# Tuning a nanobody against a Streptomyces isomerase

Our target was 5-carboxymethyl-2-hydroxymuconate delta isomerase from Streptomyces.

Target sequence: MPHITVDCTAQVRDRLTRRAFTERLNALVVGAVDSAGTCKIFLRAATETFVVGGSGGGAFVHVDIGLLAGRTEEQKGRLSEAVLSLLDELLGADGGGEPVLSVEVRDLAPSYRLSRGGRRMSLPVPAGAVG

Starting nanobody, numbered sequentially along the chain: EVQLVESGGGLVQPGGSLRLSCAASDYTSSNNLMGWYRQAPGKGREFVAAISSGGTPVYADSVKGRFTISRDNSKNTVYLQMNSLRAEDTAVYYCAAFDFGPDPRWYWGQGTQVTVSS

The predicted pose of the binder on its target:
Amino acid sequence: MPHITVDCTAQVRDRLTRRAFTERLNALVVGAVDSAGTCKIFLRAATETFVVGGSGGGAFVHVDIGLLAGRTEEQKGRLSEAVLSLLDELLGADGGGEPVLSVEVRDLAPSYRLSRGGRRMSLPVPAGAVG
Amino acid sequence: EVQLVESGGGLVQPGGSLRLSCAASDYTSSNNLMGWYRQAPGKGREFVAAISSGGTPVYADSVKGRFTISRDNSKNTVYLQMNSLRAEDTAVYYCAAFDFGPDPRWYWGQGTQVTVSS
Repeated sequence: MPHITVDCTAQVRDRLTRRAFTERLNALVVGAVDSAGTCKIFLRAATETFVVGGSGGGAFVHVDIGLLAGRTEEQKGRLSEAVLSLLDELLGADGGGEPVLSVEVRDLAPSYRLSRGGRRMSLPVPAGAVG
Repeated sequence: EVQLVESGGGLVQPGGSLRLSCAASDYTSSNNLMGWYRQAPGKGREFVAAISSGGTPVYADSVKGRFTISRDNSKNTVYLQMNSLRAEDTAVYYCAAFDFGPDPRWYWGQGTQVTVSS
């Protein structure tokens, strides 16, 4: 199950939620990883933020996407670009300033464990894993 | 450049059904996301459903159980079967696709009108 955190300013969070950002992000990530299921998405808004040296009002969004290992750096980079495109669509066209947008896709550590409904879930061995 | 052509919109009574189709030109990679978005007058564009190239569907909560998305990869075509239509489903429905190729970007169709009215 992808583990996704979104850090942003409160005004940006409100704009994103009015435009169904979390549903669209979920669809995009499920599409990119080509697996059944849903994402865990944590949408977190900071009350005070600073973007040093910026003239755009200090707004930002950072998206961190944790996936089970097995994808190439190129595949993860393409997902990062897809999420940036979504953010540009939702935020950049409004003319209300230019928030700082960043996205990272990373592998979840081998220590990652998942429990659903009180049961430990068996995690698949990533394709191409050695050992 | 990927081009998307929608069809199947129209006028239908509440409780009725419609099937939308969207044909795409060739993608630059085999990994792509196809889906449907909708926009009612005076509202923002809303996610409806999407399906991965491997056939994994995702639905907005508002349409689960009523709409079914499917795709035919040999025709680069995505379908949206809409059942039990309601007045709030009235919107312009846009086909959208994301090509995960070397130049990853979104592509949009021109939209097809769906009107649910008694």

Every structure and outcome here was a computed prediction about the interface, and none was checked by experiment.

## 1. Positions 52, 56 and 101

Our first candidate changed the binder's serine 52 to alanine, threonine 56 to phenylalanine and glycine 101 to serine. Predicted affinity was far lower. Originally, Ser52 hydrogen-bonded to target Asp34, Thr56 lay against target Val30, Ser35 and Ala36, and the Gly101 backbone bonded to target Arg78. The candidate could not be placed reliably, and we could not single out a culprit. The starting design remained the running best.

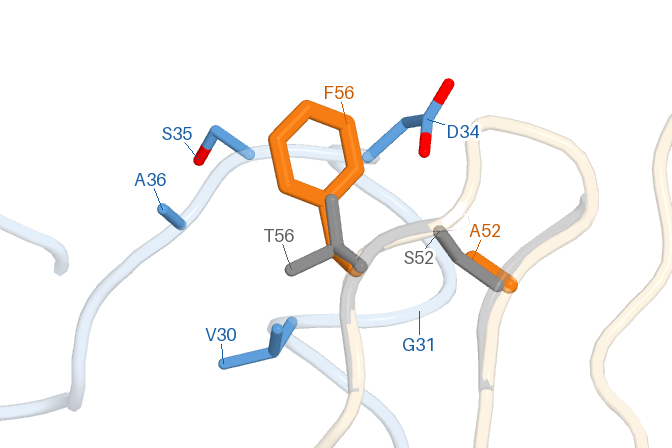
Threonine 56 to phenylalanine and serine 52 to alanine, overlaid on the earlier pose, with old side chains gray, new ones orange, and target residues including Val30 and Asp34 blue. Dashes in these pictures mark polar contacts in a single prediction; a bond that most other predictions lack is treated as absent in the text.

## 2. Position 53

Next came serine 53 to leucine, in the binder's CDR2 loop, and it was predicted to strengthen binding. Either residue only grazed target Asp34, so the local contacts did not explain the gain. Elsewhere, binder Leu33 picked up packing against target Gly31, perhaps through a subtle reseating. We carried Leu53 forward.

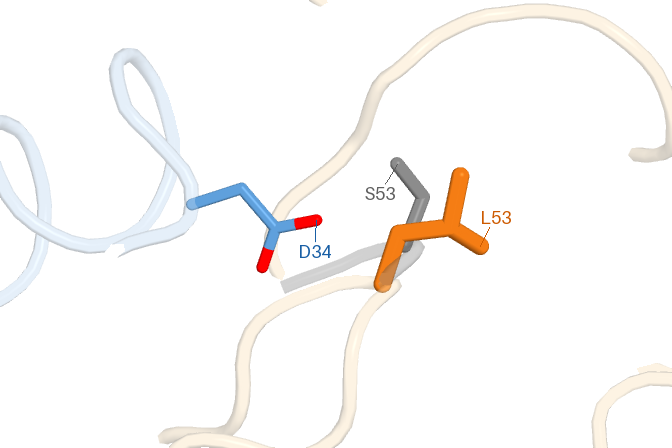
Serine 53 to leucine, beside target Asp34.

## 3. Positions 33, 101 and 102

This candidate combined leucine 33 to proline, glycine 101 to serine and proline 102 to alanine. The predicted effect was strongly negative. In CDR1, Leu33 had covered the target helix at Ala27, Leu28 and Gly31. In CDR3, Gly101 had bonded to target Arg78, which Pro102 merely brushed. No convincing complex emerged. Losing leucine's hydrophobic reach may have contributed, but the changes were not separated.

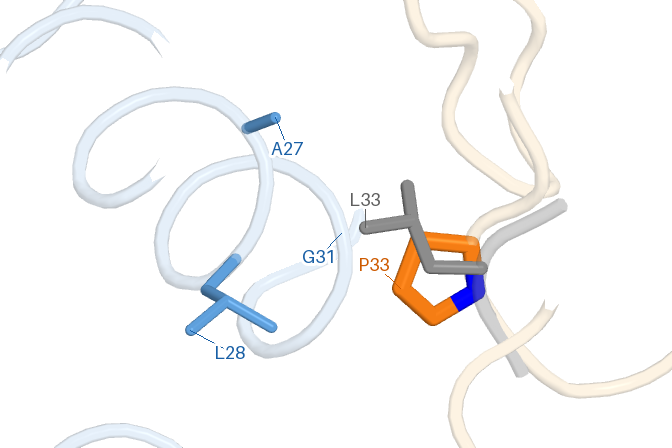
Leucine 33 to proline, with target Ala27, Leu28 and Gly31.

## 4. Positions 54, 56 and 104

Changing glycine 54 to arginine, threonine 56 to proline and proline 104 to alanine was predicted to weaken binding. Arg54 formed a salt bridge with target Asp34, replacing a backbone hydrogen bond. Pro56 gave up threonine's packing and its bond to the target's Ser35 backbone, while position 104 moved from target Glu81 to Arg78. The whole binder shifted: its Tyr37 reached target Glu89, but its Leu33 and Phe47 lost packing. Apparently the new contacts did not repay the losses.

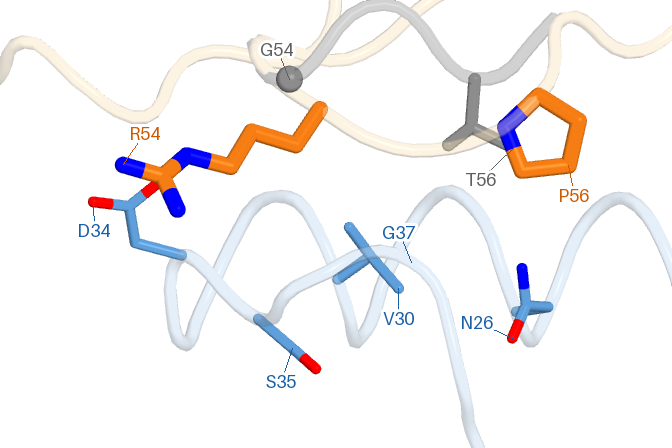
Threonine 56 to proline and glycine 54 to arginine near target Asp34 and Ser35, with the old binder overlaid on the new pose.

## 5. Position 101

What about glycine 101 to aspartate on its own? It was predicted to be highly deleterious. An acid near target Arg78 might sound attractive, but glycine had engaged that arginine through its backbone, and with aspartate the binder found no dependable placement. The loop may have needed glycine's flexibility or small size.

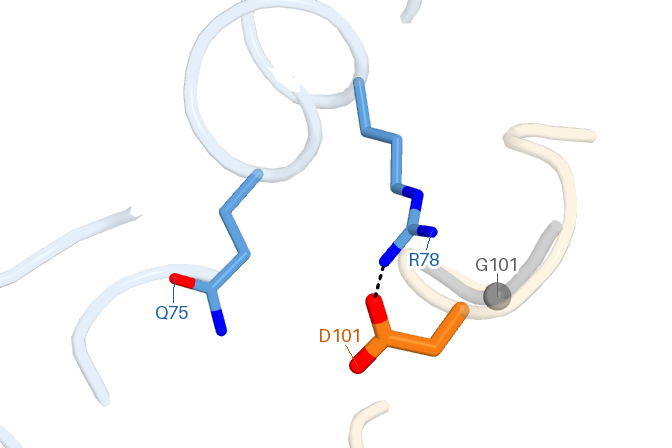
Glycine 101 to aspartate, with target Gln75 and Arg78.

## 6. Position 33

With leucine 33 to isoleucine, predicted affinity was much lower. Leucine had fitted against target Ala27, Leu28 and Gly31, whereas its isomer gave no credible bound structure. Isoleucine is similarly hydrophobic but branches closer to the backbone, which suggested that this patch of helix was selective about shape.

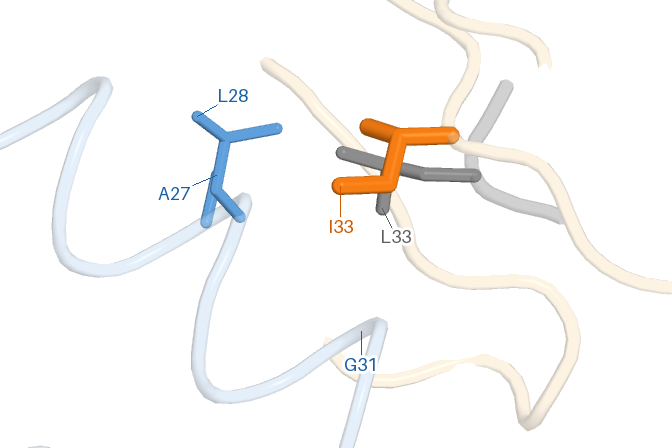
Leucine 33 to isoleucine, facing target Ala27, Leu28 and Gly31.

## 7. Position 102

We then came to proline 102 to arginine, whose predicted effect was negative. Proline had only skimmed target Arg78, and arginine made no lasting target contact. Next door, however, binder Gly101 lost its backbone bond to Arg78. Proline may have held that backbone in position, or the new positive charge may have repelled the target's arginine.

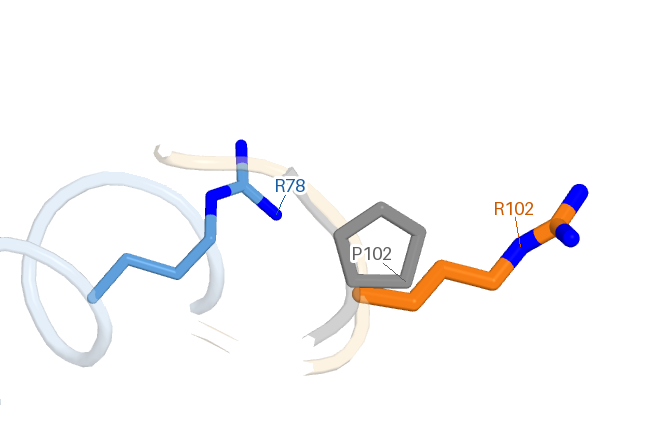
Proline 102 to arginine, near target Arg78.

## 8. Position 52

Back in CDR2, serine 52 to glycine was predicted to weaken binding greatly. In the running best, this serine rested against target Val30 and Asp34 and hydrogen-bonded to the latter. Without it, the binder's position was uncertain. Glycine removes the hydroxyl and loosens the backbone, and either could have mattered.

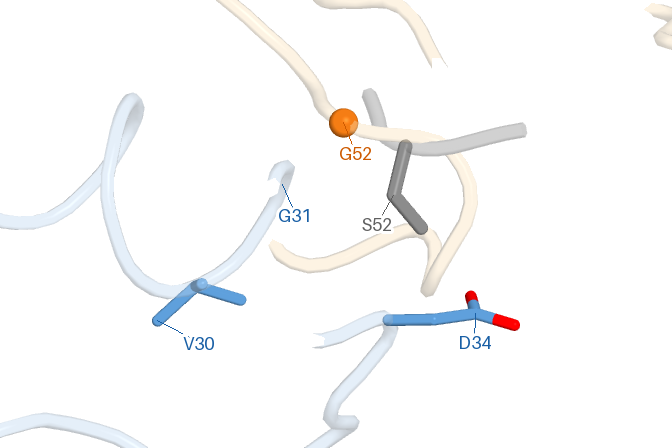
Serine 52 to glycine, with target Val30, Gly31 and Asp34.

## 9. Position 58

The next candidate changed valine 58 to methionine, and predicted affinity was lower. Both side chains packed against target Ala27 and Val30, so the cost seemed to lie elsewhere. The binder's Leu33, Phe47 and Ser52 lost packing against target Gly31, Ala27 and Asp34, respectively. Plausibly, the longer methionine kept its own contacts while propping its neighbours away from the surface.

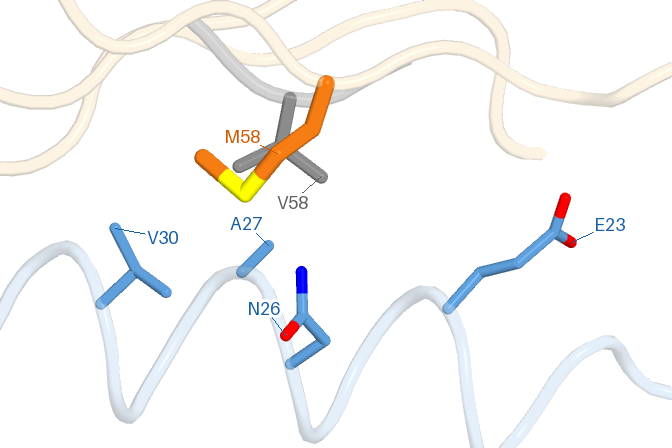
Valine 58 to methionine, against target Glu23, Asn26, Ala27 and Val30.

## 10. Position 101

For glycine 101 to lysine, the predicted effect was severely negative. Where glycine had offered its backbone to target Arg78, we no longer had a trustworthy complex to inspect. Charge repulsion could not be the whole story at this position, since aspartate had fared badly too. A need for glycine's compactness or backbone freedom fitted both results.

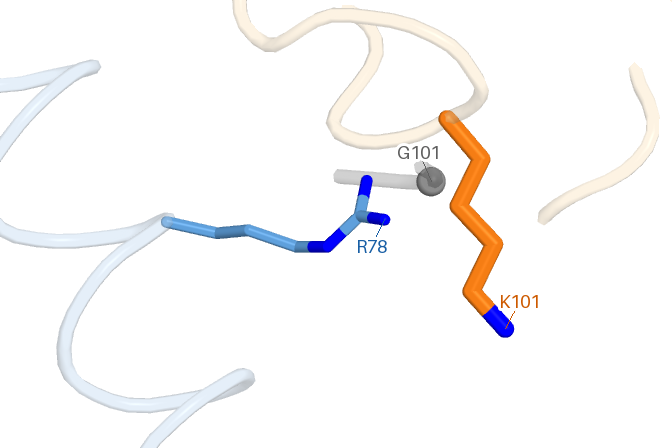
Glycine 101 to lysine, beside target Arg78.

## 11. Positions 54, 55 and 101

Here we had glycine 54 to aspartate, glycine 55 to glutamate and glycine 101 to alanine. Together they were predicted to be very deleterious. The Gly54 backbone had bonded to target Asp34, with Gly55 just touching it, and the candidate had no well-defined binding mode. Placing acids beside that acid could have hurt, as could adding even a methyl group at binder position 101, by target Arg78.

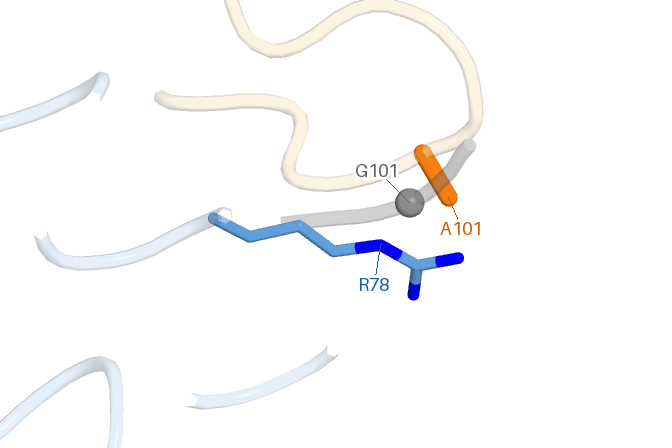
Glycine 101 to alanine near target Arg78, overlaid on the earlier pose.

## 12. Position 52

Predicted affinity fell sharply with serine 52 to tyrosine. Serine's snug contact with target Val30 and its bond to target Asp34 gave way to an unresolved interface. Tyrosine also carries a hydroxyl, but at the far end of a bulky ring. Taken with the glycine result, this suggested a site suited to a small hydrogen-bond donor.

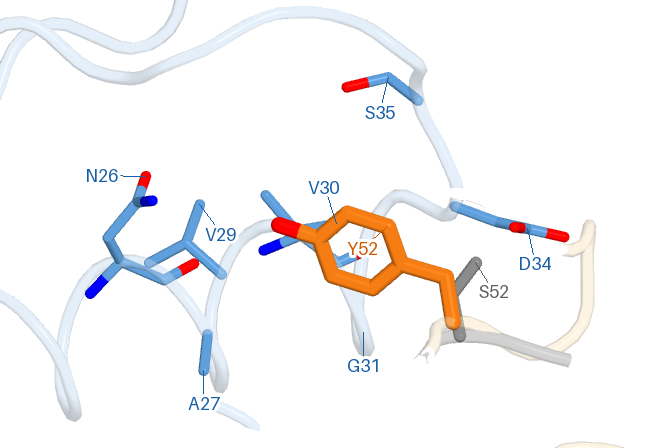
Serine 52 to tyrosine, overlaid on the earlier pose, among target residues including Val30, Gly31 and Asp34.

## 13. Position 50

Alanine 50 to valine, at the start of CDR2, was predicted to weaken binding substantially. Alanine had made only glancing contact with target Ala27, yet valine left the binder without a reliable fit. My reading was that a light contact need not mean spare room. The running best still differed from the start only by Leu53.

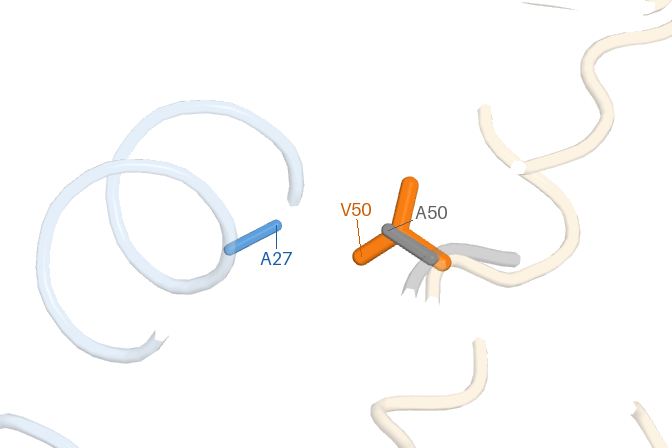
Alanine 50 to valine, opposite target Ala27.

## 14. Position 56

Threonine 56 to asparagine was predicted to be beneficial. Asparagine let go of target Val30 but kept the packing against target Ser35 and Ala36. Its hydrogen bond to the target backbone moved from Ser35 to Ala36, and it added a bond to target Asp34. An amide can both donate and accept hydrogen bonds, which probably suited this polar loop. Asn56 joined Leu53 in the running best.

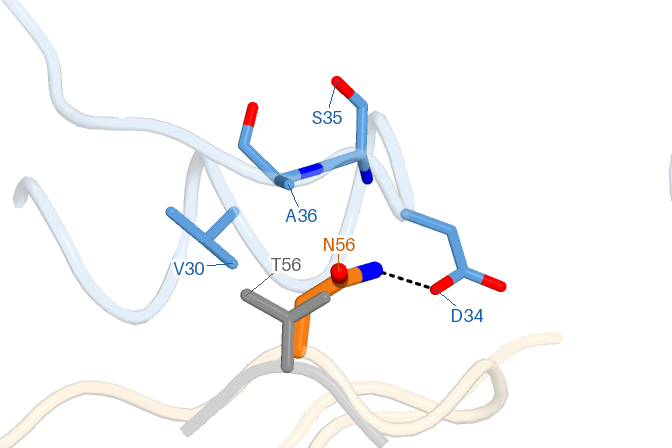
Threonine 56 to asparagine, with target Val30, Asp34, Ser35 and Ala36.

## 15. Positions 50, 58 and 101

On that background came alanine 50 to phenylalanine, valine 58 to histidine and glycine 101 to aspartate. Predicted affinity was far lower, and no dependable complex formed. Larger rings replaced compact residues near target Ala27 and Val30, so crowding was plausible. But the aspartate, replacing the glycine that bonded to target Arg78, had already been very damaging alone.

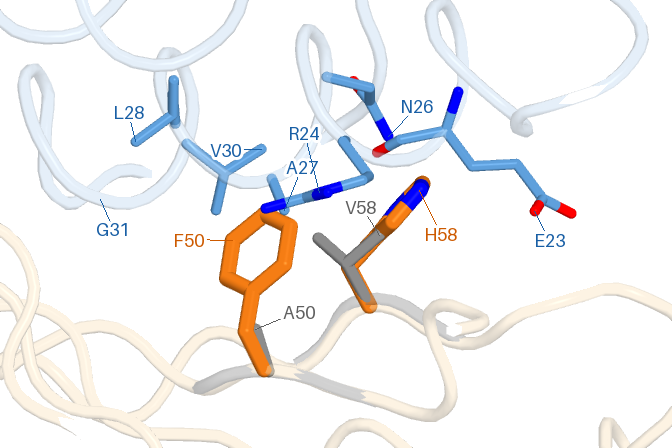
Valine 58 to histidine and alanine 50 to phenylalanine, overlaid on the earlier pose, along target residues including Ala27 and Val30.

## 16. Positions 55, 102 and 104

Another candidate brought together glycine 55 to proline, proline 102 to leucine and proline 104 to isoleucine. Its predicted effect was large and negative. Gly55 and Pro102 had lightly touched target Asp34 and Arg78, respectively, while Pro104 had leaned on target Arg78 and Glu81. Afterwards the binder could not be positioned with confidence. Each change added or removed a proline, so altered loop shapes were a reasonable suspicion.

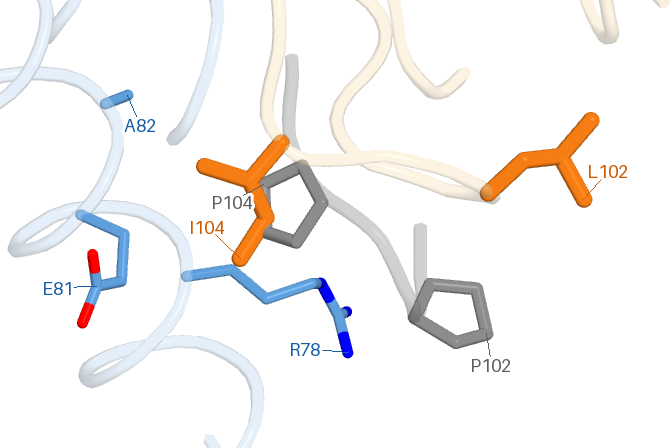
Proline 104 to isoleucine and proline 102 to leucine, with target Arg78, Glu81 and Ala82.

## 17. Positions 57, 103 and 106

Proline 57 to alanine, aspartate 103 to proline and tryptophan 106 to tyrosine were jointly predicted to strengthen binding. Positions 57 and 103 had no persistent target contact before or after. Tyr106 traded tryptophan's packing against target Leu28 for a hydrogen bond to target Arg24.

Other contacts adjusted too. Binder Asn56 gained a bond to the target's Asp34 backbone, and binder Val58 and Phe100 reached target Asn26 and Ala82, respectively. Meanwhile, binder Asn31 lost its bond to the target's Gly31 backbone, and target Arg78 lost its bond with Phe100 and its packing with Pro104. No single change could take the credit, and all three were carried forward.

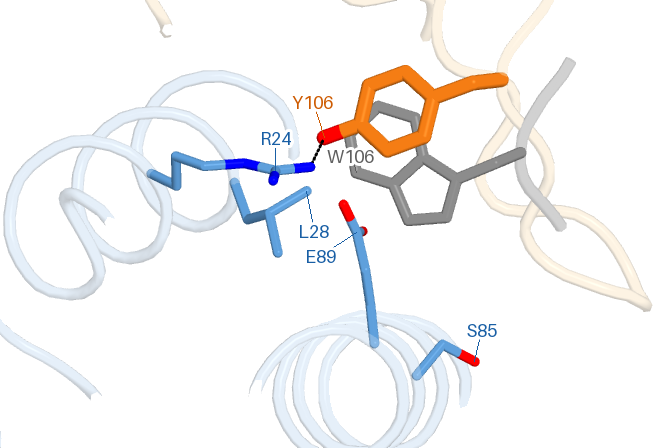
Tryptophan 106 to tyrosine, with target Arg24, Leu28, Ser85 and Glu89.

## 18. Position 106

Tyrosine 106 to glycine was predicted to be deleterious. The hydrogen bond to target Arg24 disappeared, and glycine held no stable contact in its place. That suggested tyrosine's side chain was contributing, although it did not establish that tyrosine alone beat tryptophan. We kept Tyr106.

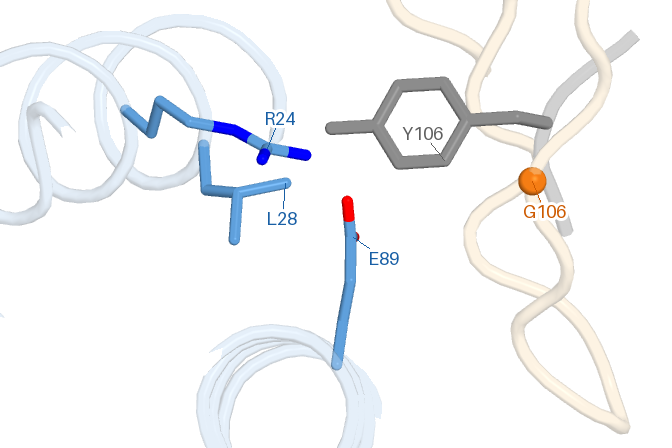
Tyrosine 106 to glycine, with target Arg24, Leu28 and Glu89.

## What the predictions favored

The overall best was candidate 17, with far higher predicted affinity than the start and a confidently modelled interface. It carried Leu53, Asn56, Ala57, Pro103 and Tyr106.

Final sequence: EVQLVESGGGLVQPGGSLRLSCAASDYTSSNNLMGWYRQAPGKGREFVAAISLGGNAVYADSVKGRFTISRDNSKNTVYLQMNSLRAEDTAVYYCAAFDFGPPPRYYWGQGTQVTVSS

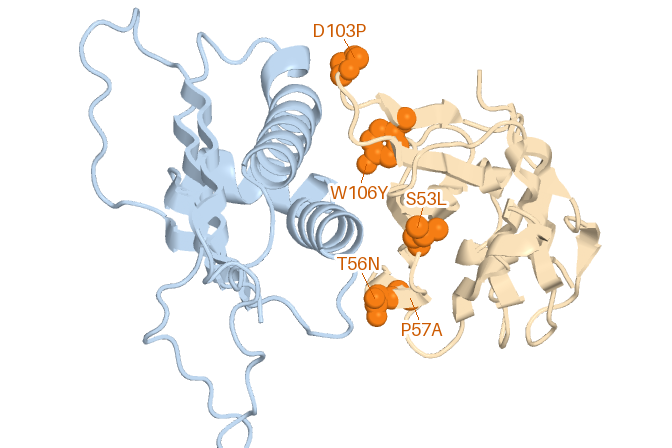
The final complex, with the target pale blue, the binder pale orange and the side chains that differ from the start as orange spheres.

So what did this target want? Along its helix from Ala27 to Gly31, the predictions favored closely fitting hydrophobic binder residues: leucine at 33, valine at 58 and a small alanine at 50. At its loop from Asp34 to Ala36, they favored hydrogen bonds from a small Ser52, the Gly54 backbone and the Asn56 amide, with leucine alongside at 53.

Near target Arg78, they favored glycine at binder position 101 with proline beside it, and near target Arg24, a tyrosine at 106 long enough to hydrogen-bond. The binder's Tyr37, Phe47, Phe98, Phe100 and Pro104 supplied further packing, although none was tested alone.

Above all, the predictions argued against replacing Gly101, reshaping Leu33, shrinking or enlarging Ser52, and adding bulk at positions 50 or 58.